# Fitting a minibinder to the helical face of a fish BAG domain

The site on this BAG domain-containing protein from teleost fish poses a problem of mixed chemistry. Its helices present a strip of aliphatic and aromatic side chains, bordered by glutamines and charged residues. A binder has to cover the greasy part while accommodating polar groups that would otherwise be solvated by water.

All structures and binding effects here are model predictions, not experimental findings.

Target sequence: MAVWCNACSALLFAVIQGFLAKDLQAEALSKLDQRVKSAAEQFMKILEQMDSMSLPENFSDCRMKKKGLIKLVQDFLAQCDRIEAGISDHLAKIQSKNLALAD

Starting design: MKALRKALREKAEEMAKKSPRLARLFNPMIDFYFEVVERFGEDSEQAREVFELLERIKELVGDLYSP

The 67-residue binder meets the target mainly through its second and third helices. Each mutant is built on the baseline, the best design so far, and compared with it. Replacements are always in the binder, and the target's residues are marked as such.

## L25→F

With L25→F, computed binding drops steeply. Binder L25, in helix 2, rests against target L72, V73 and F76. Phenylalanine is also hydrophobic, but larger and flat. The mutant has no reliable predicted pose, so a poor fit is only a guess.

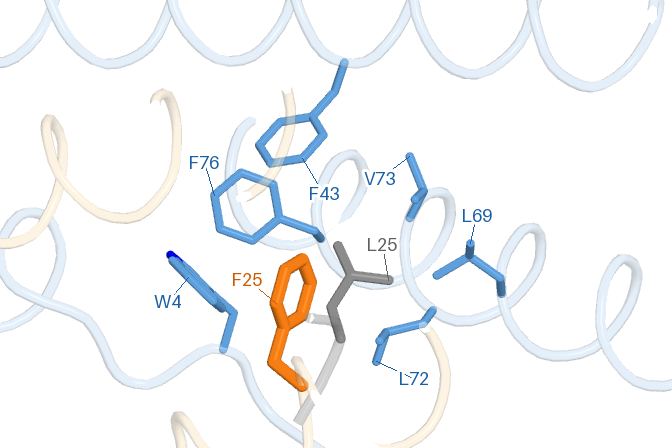
L25→F near target L72, V73 and F76, with the old side chain gray, the new one orange and target residues blue. These views use one predicted model apiece and draw its polar contacts as dashes; only those that persist from model to model count as bonds in the text.

## R56→I + E59→N

The mutant R56→I + E59→N outperforms the baseline in silico and takes its place. In helix 3, binder R56 hydrogen-bonds to target Q42 and Q49 but holds its positive charge near target K45. Isoleucine gives up those bonds and keeps the packing on target K45 and I46, plausibly relieving repulsion. Binder position 59 makes no lasting contact before or after, though its contribution cannot be separated.

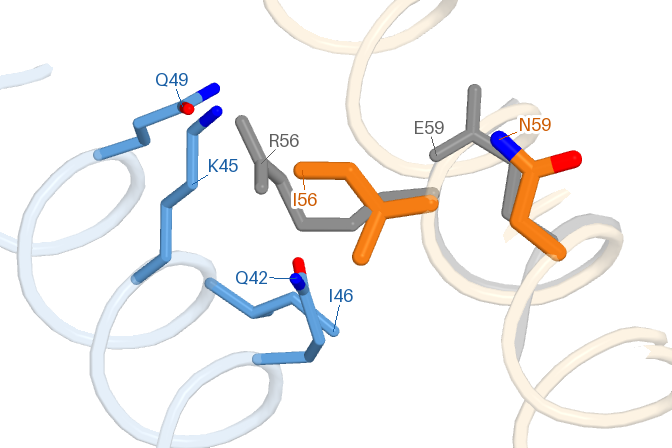
R56→I + E59→N with target Q42, K45, I46 and Q49.

## R21→V + P28→I

For R21→V + P28→I, predicted binding is reduced. In helix 2, valine keeps the arginine's contact with target F76 and adds target A2, V3 and W4. Isoleucine settles on target L69, which the proline only grazes. The added contacts leave the decline unexplained.

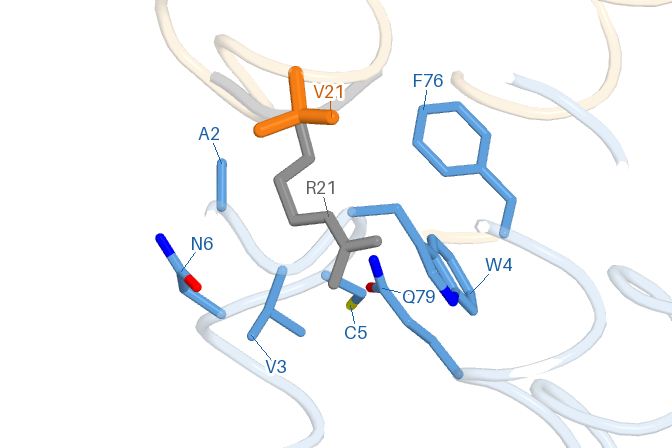
R21→V beside target A2, V3, W4 and F76.

## L53→F + L60→M

Computed binding holds level with L53→F + L60→M, so the baseline stays. Both positions lie in helix 3. Phenylalanine covers target I46, Q49 and M50, as leucine does, while methionine retains target Q42 and F43 but loses target A39. Similar hydrophobic coverage may explain the tie.

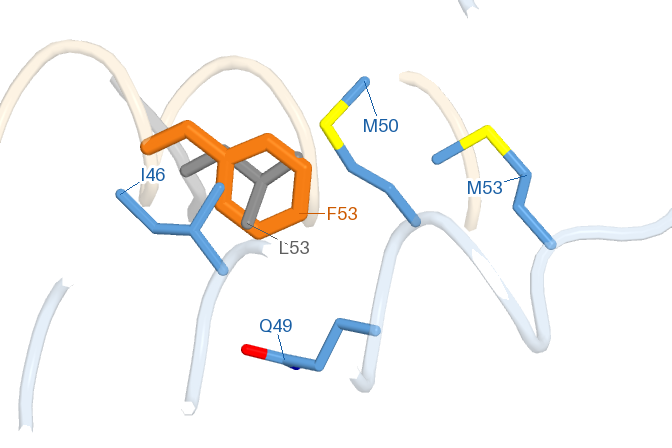
L53→F against target I46, Q49 and M50.

## S19→W + M29→D

S19→W + M29→D underperforms by a wide margin in silico. Binder S19 is a loop residue that just brushes target C5, while binder M29, in helix 2, lies on target L69. Burying aspartate against leucine would be costly, but with two replacements and no trustworthy pose, the cause is uncertain.

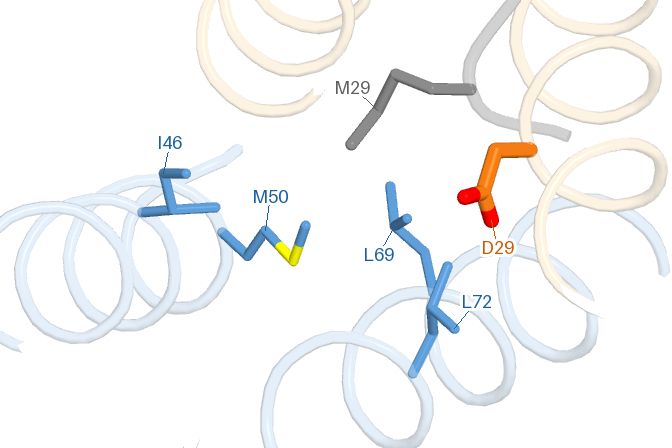
M29→D near target I46, M50, L69 and L72.

## P28→F + M29→F + L60→H

Predicted binding is sharply reduced by P28→F + M29→F + L60→H. The new phenylalanines extend helix 2's coverage, together touching target M50, L69, L72 and V73. Histidine, however, keeps only target Q42, abandoning target A39 and F43. That lost hydrophobic contact may matter, as may crowding by the rings.

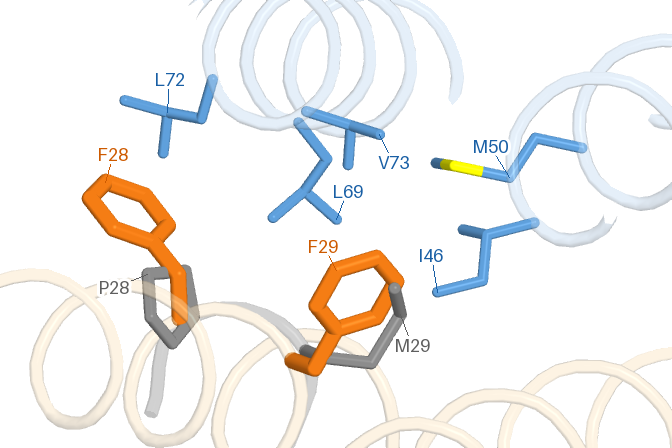
M29→F and P28→F with target M50, L69, L72 and V73.

## R39→E + Q46→P

With R39→E + Q46→P, computed binding goes down. Binder R39, in helix 2, touches target F59 and C62 and forms a salt bridge with target D61. Glutamate reverses the charge and keeps only target F59. Binder position 46 stays marginal to the interface, but proline could disturb helix 3, so either replacement may be responsible.

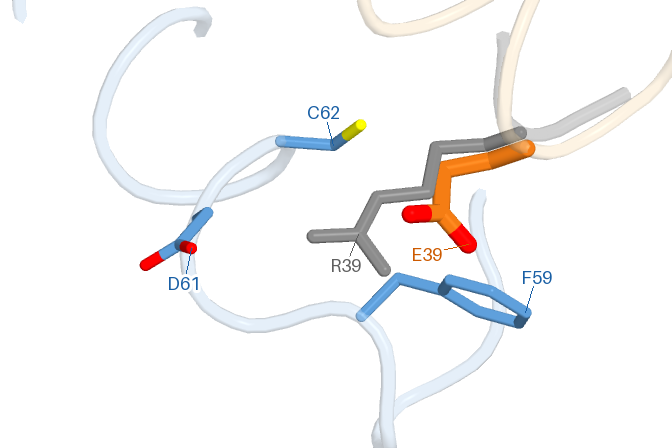
R39→E near target F59, D61 and C62.

## L60→I

L60→I greatly improves predicted binding and becomes the baseline. Isoleucine keeps the contacts with target Q42 and F43 and loses target A39, while binder D63 gains a hydrogen bond to target Q42. Moving the branch closer to the backbone may seat helix 3 better, although the contacts hardly account for so large a gain.

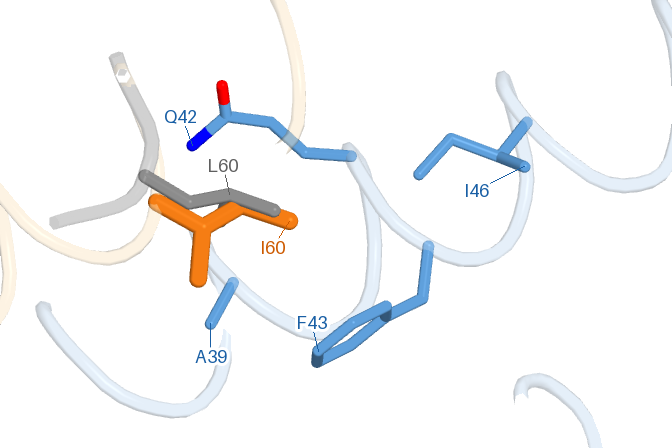
L60→I beside target A39, Q42 and F43.

## R21→F + I60→M

The pair R21→F + I60→M underperforms in silico. Phenylalanine adds target V3 to the arginine's partners, target W4 and F76, and methionine regains target A39. Meanwhile, binder L22 slips off target W4 and F76. The ring may displace its neighbor, or methionine may simply forfeit isoleucine's advantage.

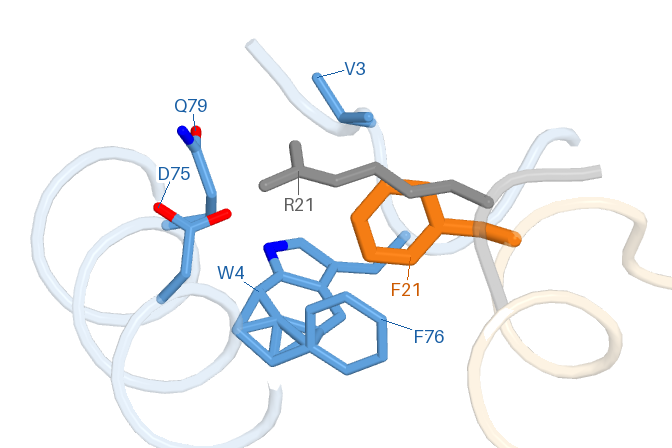
R21→F with target V3, W4 and F76.

## R21→I

R21→I leaves predicted binding unchanged and is not kept. Isoleucine stays on target F76, while both it and binder L22 lose target W4. Arginine's charge therefore appears dispensable here.

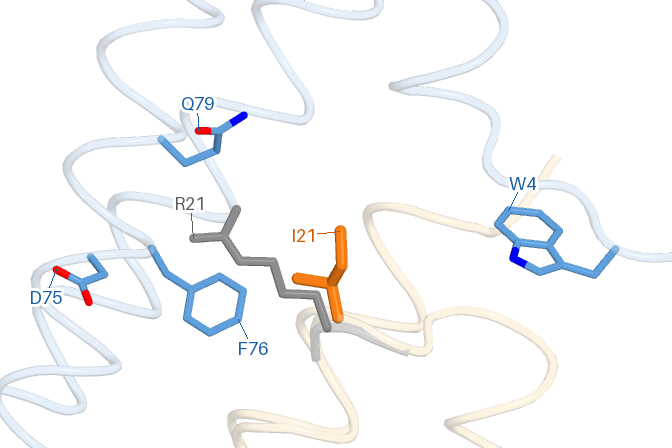
R21→I near target W4 and F76.

## L25→F + E35→A + F40→M

Computed binding is about even for L25→F + E35→A + F40→M, and the baseline stands. Phenylalanine keeps the leucine's partners and adds target F43, I46 and L69. Further along helix 2, alanine removes a negative charge near target D61 while still touching target K65. Methionine holds target P56 and F59 but releases target L55. Gains and losses could be cancelling.

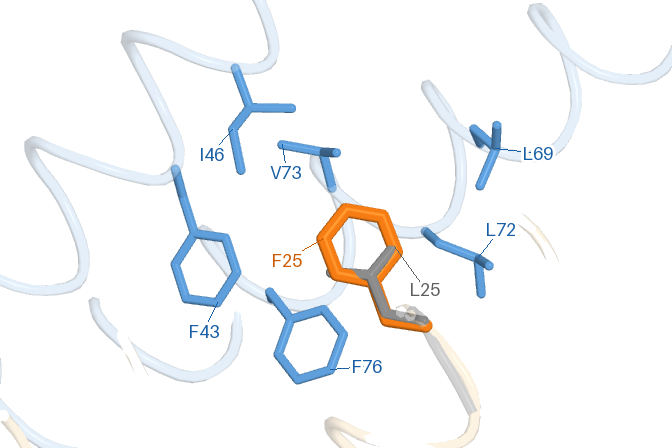
L25→F among target F43, I46, L69, L72, V73 and F76.

## L25→F on the current baseline

On its own, L25→F sends computed binding far down. The ring touches target L69 as well as the leucine's partners, but misses target F43 and I46, which it reaches in the triple mutant. By comparison, E35→A and F40→M together appear to offset its cost, perhaps by letting it seat differently.

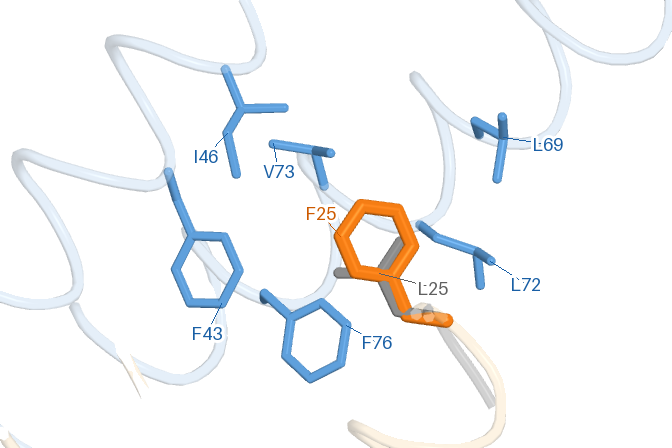
L25→F with target L69, L72, V73 and F76.

## R21→N + F40→E

Predicted binding is reduced for R21→N + F40→E. Asparagine preserves the contacts with target W4 and F76. Binder F40 covers target L55, P56 and F59, and glutamate makes no stable contact in its place. Uncovering that hydrophobic loop is the likelier cause, though this pair cannot establish it.

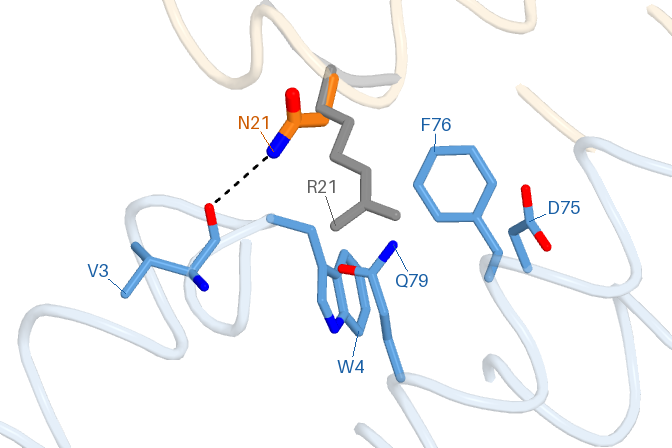
R21→N beside target W4 and F76.

## F40→P

F40→P also underperforms in silico. Proline loses the same contacts with target L55, P56 and F59, and may distort helix 2. This single replacement supports the inference that the loop favors a sizeable hydrophobic partner.

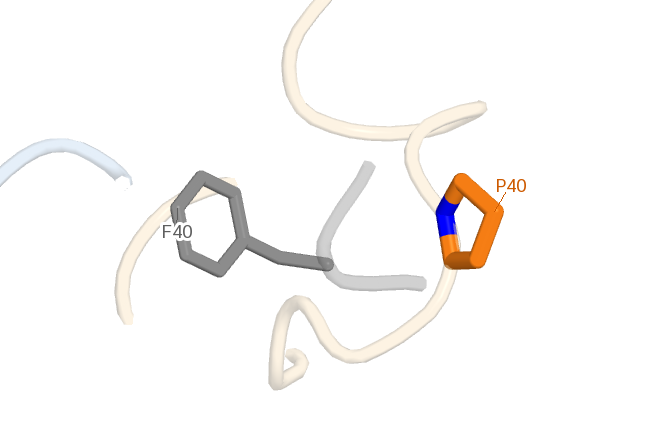
F40→P, with the old binder laid onto the new pose and no target residue close enough to draw.

## L53→T + Y65→F

L53→T + Y65→F makes no appreciable difference to computed binding and is set aside. Threonine keeps target I46 but loses target Q49 and M50. At the end of helix 3, phenylalanine trades the tyrosine's packing on target C5 and N6, and its hydrogen bond to the latter's backbone, for target A7. Both positions seem tolerant.

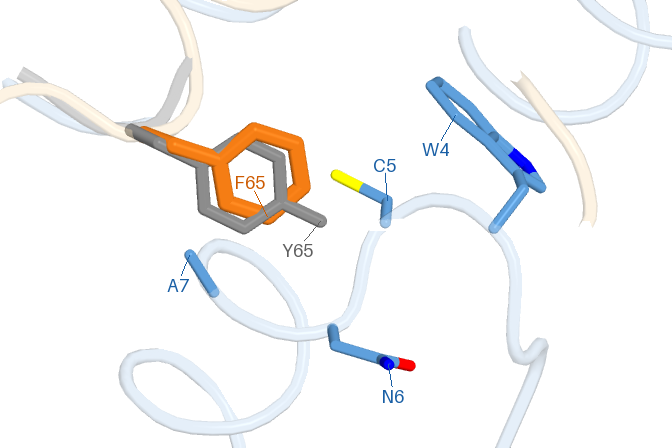
Y65→F near target C5, N6 and A7.

## L22→V

After L22→V, predicted binding is greatly reduced. Binder L22, in helix 2, touches the rings of target W4, F43 and F76. The shorter valine no longer reaches target F43, suggesting that a gap opens in this aromatic cluster.

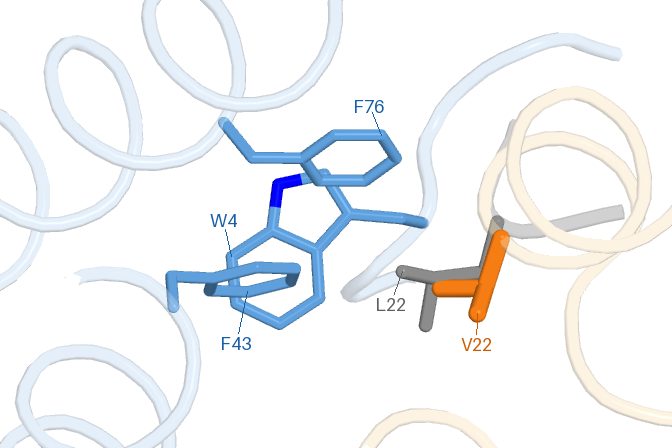
L22→V with target W4, F43 and F76.

## L25→M

L25→M falls well below the baseline in silico. Methionine keeps target V73 and F76 but exchanges target L72 for F43. Since phenylalanine alone also fares poorly, hydrophobicity seems insufficient, and leucine's compact, branched shape probably matters.

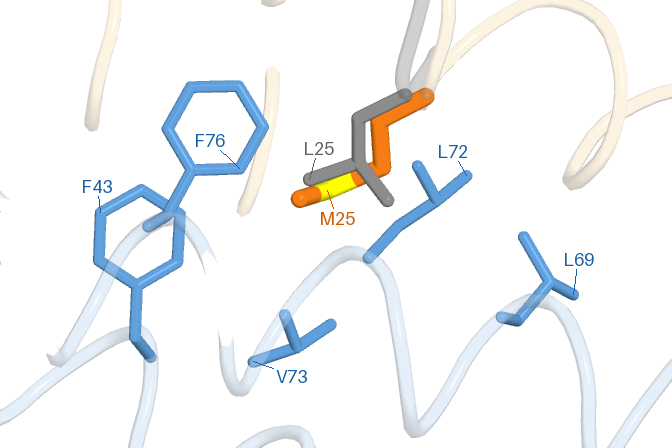
L25→M among target F43, L72, V73 and F76.

## E35→A + L53→E + D63→T

Computed binding goes up with E35→A + L53→E + D63→T, which becomes the baseline. Alanine again removes the like charge near target D61. Glutamate retains target I46 and Q49 but leaves target M50, which binder F32 now touches. In helix 3, threonine keeps the aspartate's hydrogen bond to target Q42, adds a backbone hydrogen bond with target R35, and packs against target R35, S38 and A39. Charge relief and added packing are both plausible contributors, but neither is isolated.

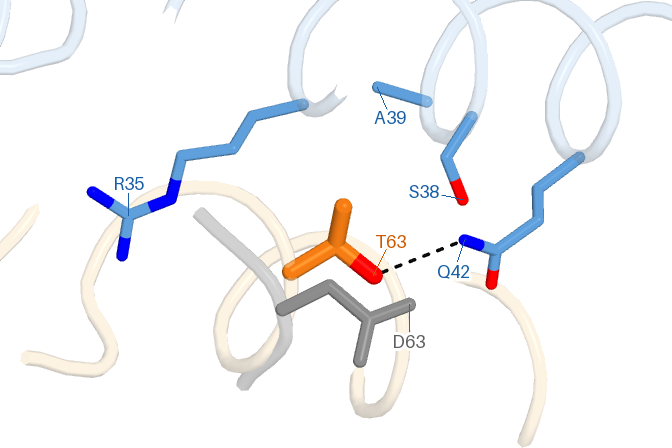
D63→T beside target R35, S38, A39 and Q42.

## R39→K

With R39→K, predicted binding is essentially unchanged, and arginine stays. Lysine preserves the positive charge and the contact with target F59, losing only target C62. Either long, basic side chain seems adequate.

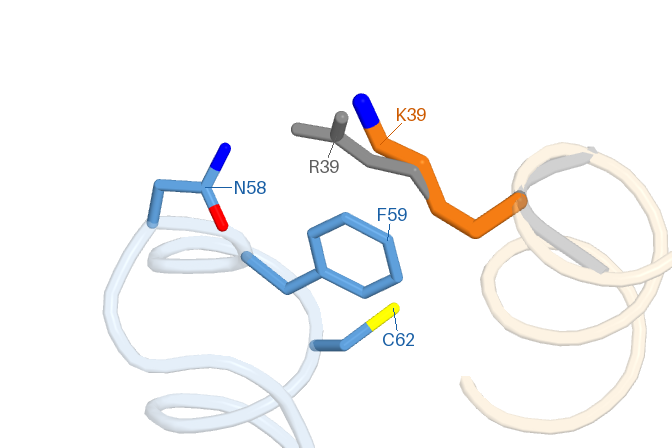
R39→K near target F59 and C62.

## The resulting design

The best design carries E35→A + L53→E + R56→I + E59→N + L60→I + D63→T. It far outperforms the starting design in silico, and its interface is predicted with confidence.

Final sequence: MKALRKALREKAEEMAKKSPRLARLFNPMIDFYFAVVERFGEDSEQAREVFEELEIIKNIVGTLYSP

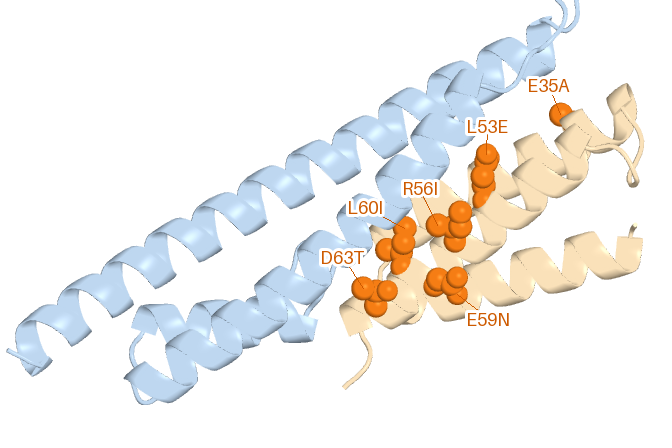
The whole final complex, with the target pale blue, the binder pale orange and side chains that differ from the start as orange spheres.

## What this target wants

The predictions favor a closely fitted hydrophobic core: leucine at binder 22 against target F43 and F76, leucine at 25 against target L72, V73 and F76, and isoleucine at 60 against target Q42 and F43. Single replacements make these the clearest preferences. Binder 40 appears to need a large hydrophobic side chain for the loop around target F59. Binder M29 and F32 also cover the strip at target L69, though neither is tested alone.

At the polar border, the favored design has uncharged residues at binder 35 and 56, near target D61 and K45, and threonine at 63 beside target R35 and Q42. Each arrives with other replacements, so this evidence is weaker. Binder 21, 53 and 65 allow some variety, and 39 accepts arginine or lysine.

The predictions argue against shortening binder 22, enlarging 25 on its own, or putting proline at 40. More tentatively, they disfavor acids facing hydrophobic patches and like charges facing each other. At this site, side-chain shape seems a better guide than the amount of surface touched.